Mutating a minibinder against a bacterial MazF family protein

The binder covers a mixed surface of strands, loops and helix on a bacterial MazF family transcriptional regulator. Two binder helices lie across a hydrophobic patch rich in phenylalanine and leucine and hydrogen-bond to an exposed strand edge. The binder's acidic N-terminal helix and the long loop after it reach toward basic and polar residues nearby.

Target sequence: MGTPAAGSVVLVPFPFSDLSQSKRRPAVVLAEAGRGDWILCQITSKAYADSRAVLLTDDDFECGSLRIESHARPAKLFTAHEGLFISEPGVLTAASLKRIRDTVVTVIQGKP

Starting binder, the first lead: GSSSSDDDDDEDDADYSAYGGNGGSKMSLKQARKFLKSNLREIKKLKKLAKKNNSPEYTRLYLIEKSTYLSFLKAYEKFKRAQ

Computed backbone of the complex, before any changes:
Amino acid sequence: MGTPAAGSVVLVPFPFSDLSQSKRRPAVVLAEAGRGDWILCQITSKAYADSRAVLLTDDDFECGSLRIESHARPAKLFTAHEGLFISEPGVLTAASLKRIRDTVVTVIQGKP
Amino acid sequence: GSSSSDDDDDEDDADYSAYGGNGGSKMSLKQARKFLKSNLREIKKLKKLAKKNNSPEYTRLYLIEKSTYLSFLKAYEKFKRAQ
């Protein structure tokens, strides 16, 4: 996998999942955190009662796609080293990345 | 509070493995510890920035990443016990 960038959608092996079933979780790369670390926004297949979830379909991808209708979770931010990124299923359009980042900003600001 | 929908995310059953790259995709305990260490490093940095700048935004980001870290730690302990 090449150098990650904001808008990249990557697969990571999350430790909170059942790792014995080879499950991998997608996440949106939002920003550099330095030293090869990146701030990520978790993606899930369901919105679960999250009013801030951002729907992602094929139209939200500039390149590639997720096969599964998916939701970015702007309240579910985490940091991971790029060495743990397994693959890059796709890249979001600038508009879709902006929509996610704007929602992250509202979460960070403590706004509804 | 802590009663948000966090519990549901731990059990997401969707299979994204079709986008897997190279083989050997299972996370080892060593990789899991490295993952947690990276998260903790960022949390500590954000805590310092929040205090230094008296910043509500850094404080909120710190709390969000800490909450996610605690979920990862819970999953790691469950995984470690199953080994």
């Amino acid at each position: 996998m090449g150098t990650p960038a904001a808008g990249s959608v990557v697969l990571v092996p999350f430790p909170f999942s059942d790792l014995s079933q080879s499950k991998r979780r997608p996440a949106v790369v939002l920003a550099e955190a330095g030293r090869g670390d990146w701030i990520l926004c978790q993606i899930t297949s369901k919105a679960y009662a999250d009013s801030r979830a951002v729907l992602l379909t094929d139209d939200d991808f500039e390149c590639g796609s997720l096969r599964i209708e998916s939701h970015a979770r702007p309240a579910k931010l985490f940091t991971a080293h790029e060495g743990l990124f397994i693959s890059e299923p796709g890249v979001l359009t600038a508009a879709s990345l902006k929509r996610i980042r704007d929602t992250v900003v509202t979460v960070i600001q403590g706004k509804p | 509070g802590s009663s948000s929908s966090d519990d549901d995310d731990d059990e997401d059953d969707a299979d994204y493995s079709a986008y897997g790259g190279n083989g050997g995709s299972k996370m080892s305990l060593k990789q899991a510890r490295k993952f947690l260490k990276s998260n903790l490093r960022e949390i500590k940095k954000l805590k310092k920035l929040a205090k230094k700048n008296n910043s509500p935004e850094y404080t909120r980001l710190y709390l969000i990443e800490k909450s996610t870290y605690l979920s990862f730690l819970k999953a790691y302990e469950k995984f470690k016990r199953a080994q």

Nothing here is measured experimentally; all structures and binding effects are computational predictions.

Round 1. Model output for D12N with F79L: essentially unaltered binding to the target. In the binder's loop, Asp12 hydrogen-bonds to target Arg25 and Ser45, whereas Asn12 only grazes target Lys23 and Lys46. Binder Asp13 picks up bonds to target Lys23 and Ser45, which may compensate. In binder helix 3, Leu79 rests against target Leu19 as the phenylalanine does. Neither mutation is kept.

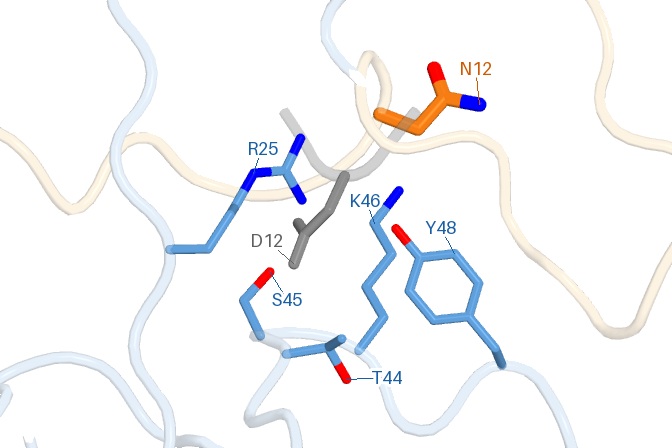
D12N near target Arg25, Ser45 and Lys46, with the old side chain in gray, the new one in orange and target residues in blue. Here and below, any dashes link polar atoms that lie close in one sampled model; the text follows the consensus of the predictions, so the two can differ.

Round 2. Predicted affinity following E42F and A75M turns out about the same. Phe42, in binder helix 2, keeps the glutamate's contact with target Thr79 and also reaches target Ala33 and Ile39. Met75, in helix 3, meets target Phe16 just as alanine does. The added hydrophobic bulk brings no evident benefit, and the starting design remains the current lead.

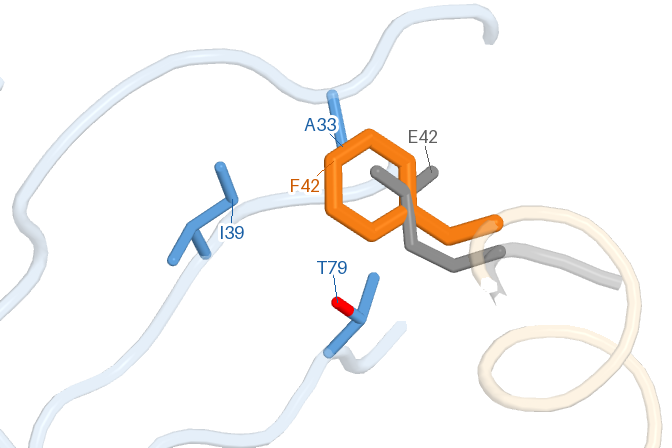
E42F with target Ala33, Ile39 and Thr79.

Round 3. E11A has no appreciable predicted effect on binding. Glu11, in binder helix 1, has no lasting partner, and alanine merely brushes target Arg25 and Lys46. This acid appears dispensable despite the positive charges nearby. The mutation is not carried forward.

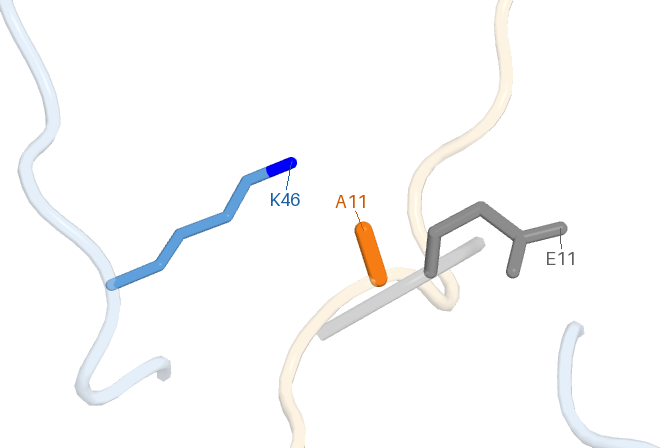
E11A beside target Lys46.

Round 4. Logged R60F. Predicted affinity for the target: worsened. Arg60, in binder helix 3, lies against target Ile108. The variant cannot be placed reliably on the target, so its contacts offer no explanation. Arginine combines a greasy stem with a charged tip, which may suit this spot better than an aromatic ring. Arg60 stays.

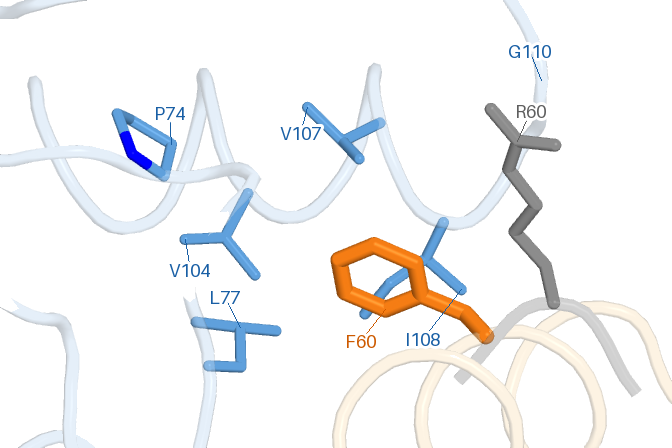
R60F, with the variant laid onto the earlier design's pose, near target Leu77, Val107 and Ile108.

Round 5. In silico, the K26F variant's affinity is on par with the current lead. In the binder's loop, Lys26 touches target Ser20, and phenylalanine extends that to target Gln21. These polar neighbors probably offer a ring little hydrophobic surface. Contacts elsewhere are both gained and lost, and the mutation is set aside.

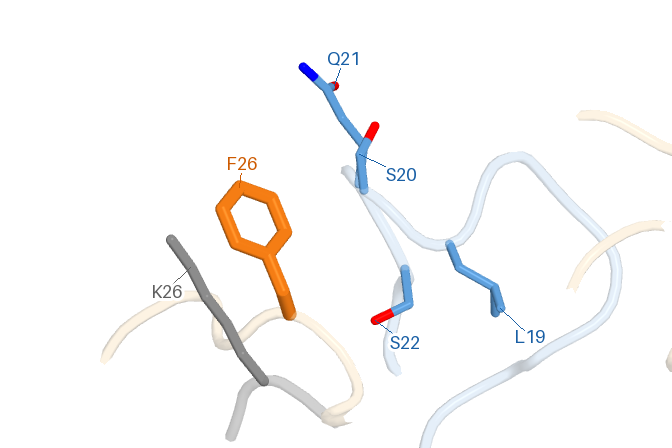
K26F, with the old binder laid onto the new pose, near target Leu19, Ser20, Gln21 and Ser22.

Round 6. Model output for A75V: binding about unaltered. Valine at this binder position leans on target Phe16, as do alanine and the methionine of round 2. A methyl group seems sufficient for that contact, and Ala75 stays.

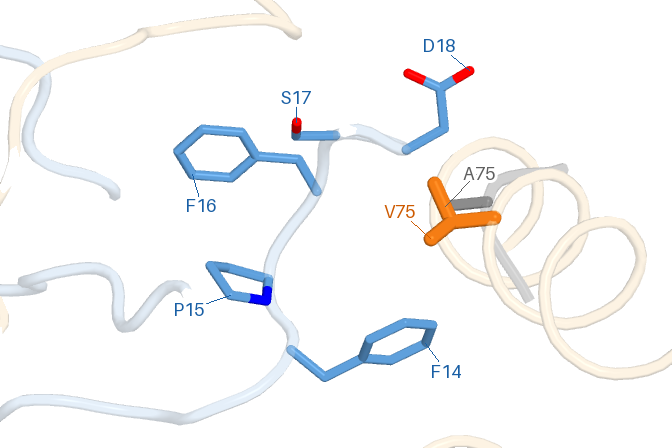
A75V with target Phe14, Pro15 and Phe16.

Round 7. Computed affinity following R60L turns out lower. Leucine might seem a natural partner for target Ile108, but this variant also lacks a dependable pose from which to read contacts. With both aromatic and aliphatic replacements falling behind, binder Arg60 may contribute through its reach or its polar tip. The current lead stands.

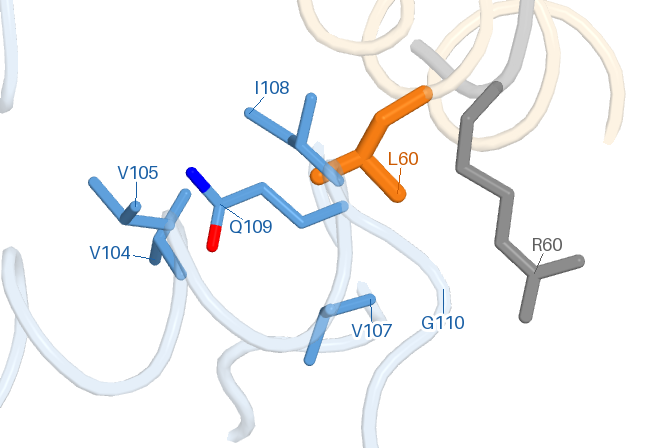
R60L, with the variant laid onto the earlier design's pose, near target Ile108, Gln109 and Gly110.

Round 8. For binding to the target, D6F is modelled as neutral. Asp6, in binder helix 1, only skims target Lys76, and phenylalanine finds no stable partner. A large hydrophobic side chain presumably adds little without a surface to bury against. The mutation is dropped.

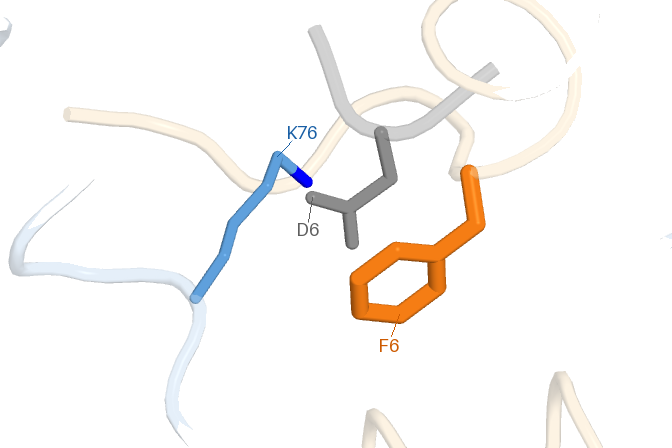
D6F near target Lys76.

Round 9. Logged T68S. Predicted affinity for the target: improved. In binder helix 3, Thr68 hydrogen-bonds to the backbone of target Leu77 and presses against both that residue and target Phe78. Serine keeps the bond and the Phe78 contact while giving up the packing against Leu77. Shedding the methyl group may let the hydroxyl sit more comfortably at the strand edge. Farther off, binder Asp8 gains a salt bridge to target Lys76. This variant becomes the current lead.

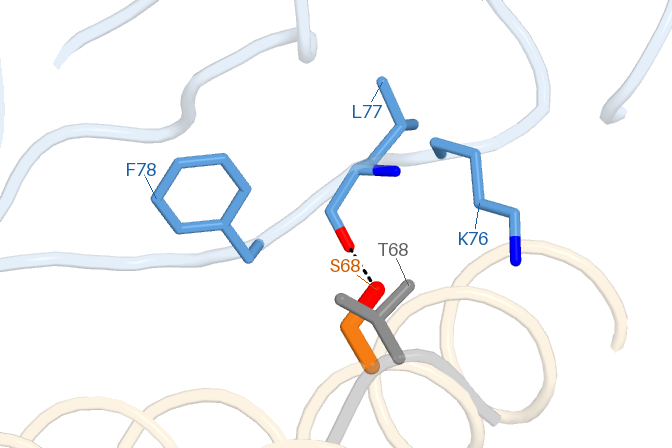
T68S with target Lys76, Leu77 and Phe78.

Round 10. In silico, the affinity of the variant carrying Y16L and E65D declines relative to the current lead. In the binder's loop, Tyr16 lies on target Leu11, Arg24 and Pro26, while leucine sits among the target's charged Lys23, Arg24 and Arg25. Binder Tyr19 also changes partners. In helix 3, binder Glu65 touches target Phe78 and hydrogen-bonds to target Thr79, but the shorter aspartate scarcely reaches them. Either mutation could explain the decline, and neither is kept.

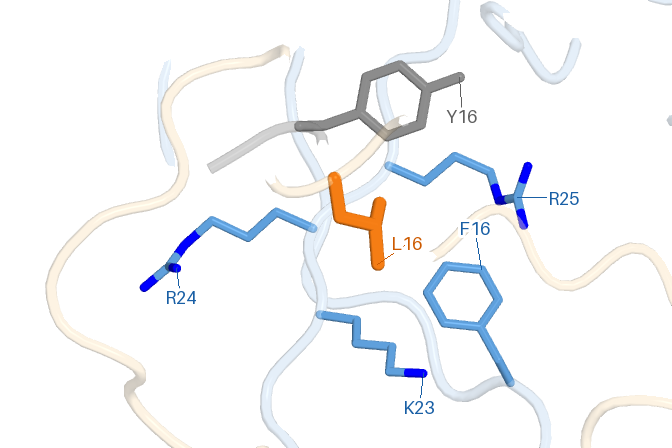
Y16L, with the old binder laid onto the new pose, near target Lys23, Arg24 and Arg25.

Round 11. Model output for D8E with E65I: improved binding to the target. Binder Glu8 loses the aspartate's salt bridge to target Lys76. Binder Ile65 gives up the glutamate's contacts with target Phe78 and Thr79 and settles against target Leu77. Replacing a charge beside hydrophobic residues could outweigh the lost hydrogen bonds, although neither mutation is tested alone. Binder Gln31 and Asn39 also gain packing against target Leu84 and Thr79, respectively. Both mutations join T68S in the current lead.

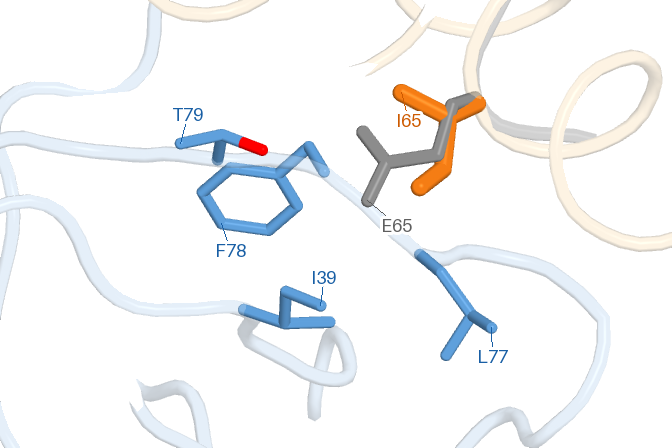
E65I with target Ile39, Leu77, Phe78 and Thr79.

Round 12. Predicted affinity following G24K turns out essentially unchanged. Neither glycine nor lysine at this binder loop position holds a contact with the target, so the new side chain probably stays in solvent. The mutation is not adopted.

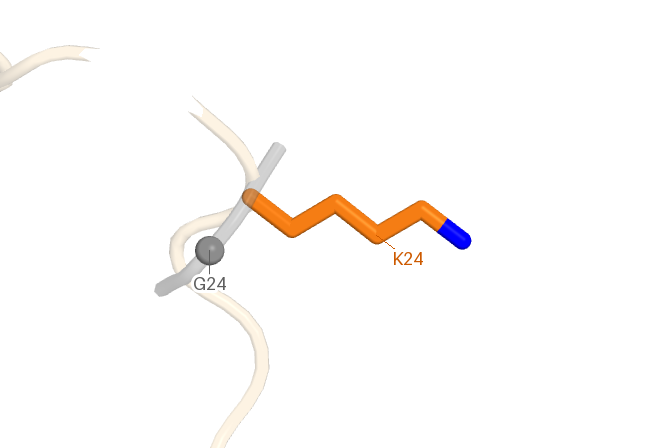
G24K, with no target residue close enough to be drawn.

Round 13. K34V has little computed effect on binding. In binder helix 2, Lys34 rests on target His81, whereas valine rests on target Leu84. The exchange looks roughly even, and the current lead keeps its lysine.

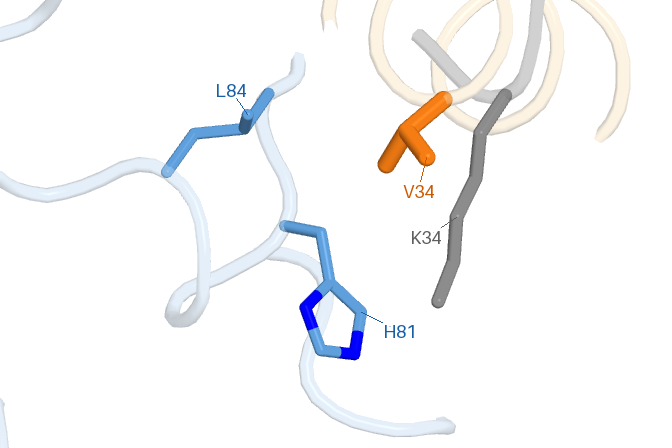
K34V with target His81 and Leu84.

Round 14. Logged N39T. Predicted affinity for the target: greatly worsened. Asn39, in binder helix 2, nestles against target Thr79 and hydrogen-bonds to its backbone. Threonine bonds to the Thr79 side chain instead, and binder Phe72 loses contact with target Phe16. The shorter, branched residue probably cannot reach the strand backbone, suggesting that the particular partner of a hydrogen bond matters here. Asn39 stays.

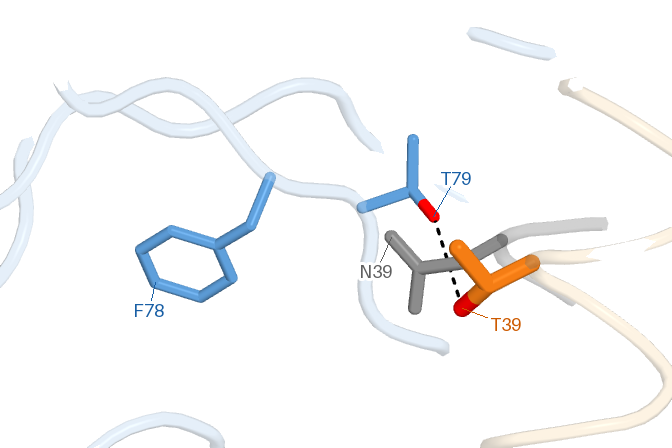
N39T with target Phe78 and Thr79.

Round 15. In silico, affinity with S25T and S68D falls far below that of the current lead. In the binder's loop, Ser25 hydrogen-bonds to target Ser22 and Arg24, while threonine makes only glancing contact. Binder Asp68 keeps the bond to the backbone of target Leu77, loses contact with target Phe16 and gains a salt bridge to target Lys76. Placing a charge beside the hydrophobic patch may cost more than that bridge returns, but the lost loop bonds could also be responsible. Both mutations are discarded.

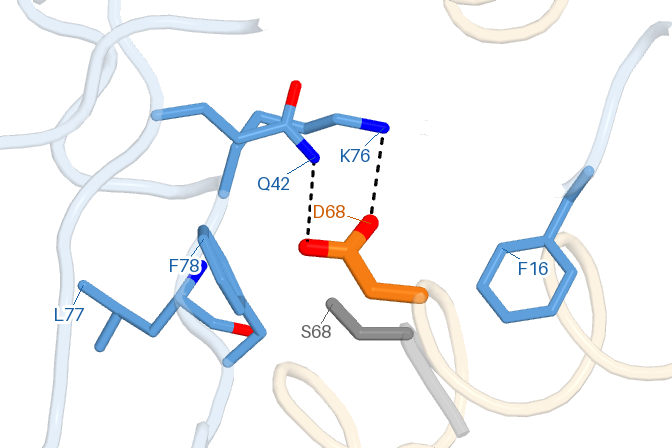
S68D with target Phe16, Lys76, Leu77 and Phe78.

Round 16. Model output for F35L: improved binding to the target. In binder helix 2, Phe35 sits among target Pro15, Phe78, Ala80 and Leu84, and leucine retains all but Phe78. Binder Met27 gains contact with target Pro15, and binder Lys34 with target Leu84. The smaller side chain may let its neighbors fit more closely while keeping the site hydrophobic. F35L enters the current lead.

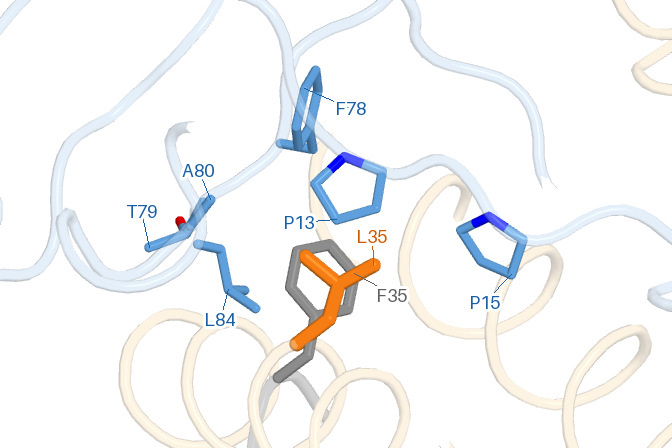
F35L with target Pro15, Phe78, Ala80 and Leu84.

Round 17. Computed affinity following D13A turns out about the same. Asp13, in the binder's loop, forms a salt bridge with target Lys23, and alanine has no lasting contact. Meanwhile, target Arg73 switches its salt bridge from binder Asp9 to binder Glu8. The bridge to Lys23 seems to contribute little, perhaps because water screens it. The mutation is not kept.

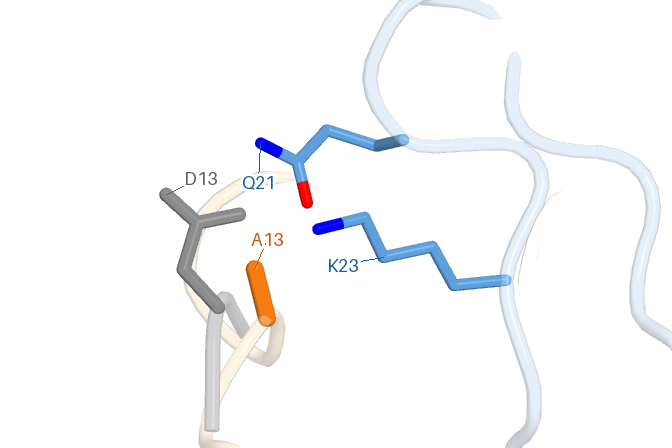
D13A near target Gln21 and Lys23.

The best design overall carries D8E, F35L, E65I and T68S. It is predicted to bind far better than the starting design, and its interface is modelled with confidence.

Final binder sequence: GSSSSDDEDDEDDADYSAYGGNGGSKMSLKQARKLLKSNLREIKKLKKLAKKNNSPEYTRLYLIIKSSYLSFLKAYEKFKRAQ

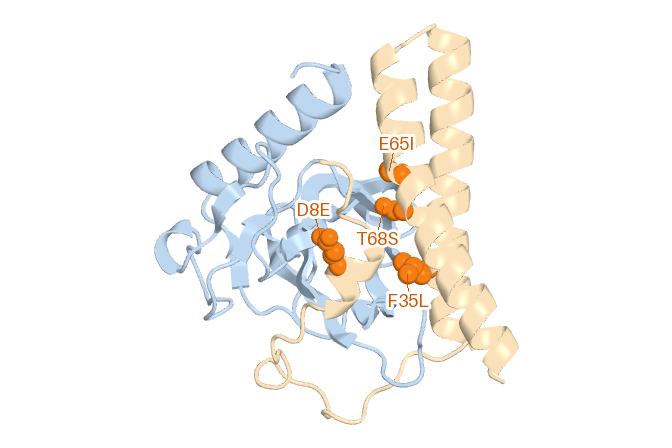
The whole final complex, with the target in pale blue, the binder in pale orange and side chains that differ from the start as orange spheres.

Against this target, the predictions favor neutral polar side chains that reach the backbone of the target strand from Leu77 to Thr79: asparagine at binder position 39 and serine at 68. Around them, they favor medium-sized hydrophobic residues. Binder Leu35 fits against target Pro15, Ala80 and Leu84, and binder Ile65 against target Leu77, though Ile65 is supported only in combination with D8E. At binder position 60 they favor arginine, which in the final model lies along target Ile108 to Gly110 and hydrogen-bonds to the Ile108 backbone. Binder Tyr16, Tyr19, Met27 and Phe72 supply further packing, but none is tested on its own.

The predictions disfavor threonine at binder position 39 and phenylalanine or leucine at 60, along with the pairs Y16L with E65D and S25T with S68D. They are largely indifferent to added bulk at binder positions 6, 24, 26, 42 and 75, and to removing the acid at 11 or 13. Overall, they favor a comfortable fit along the target's strand edge and hydrophobic patch over larger side chains.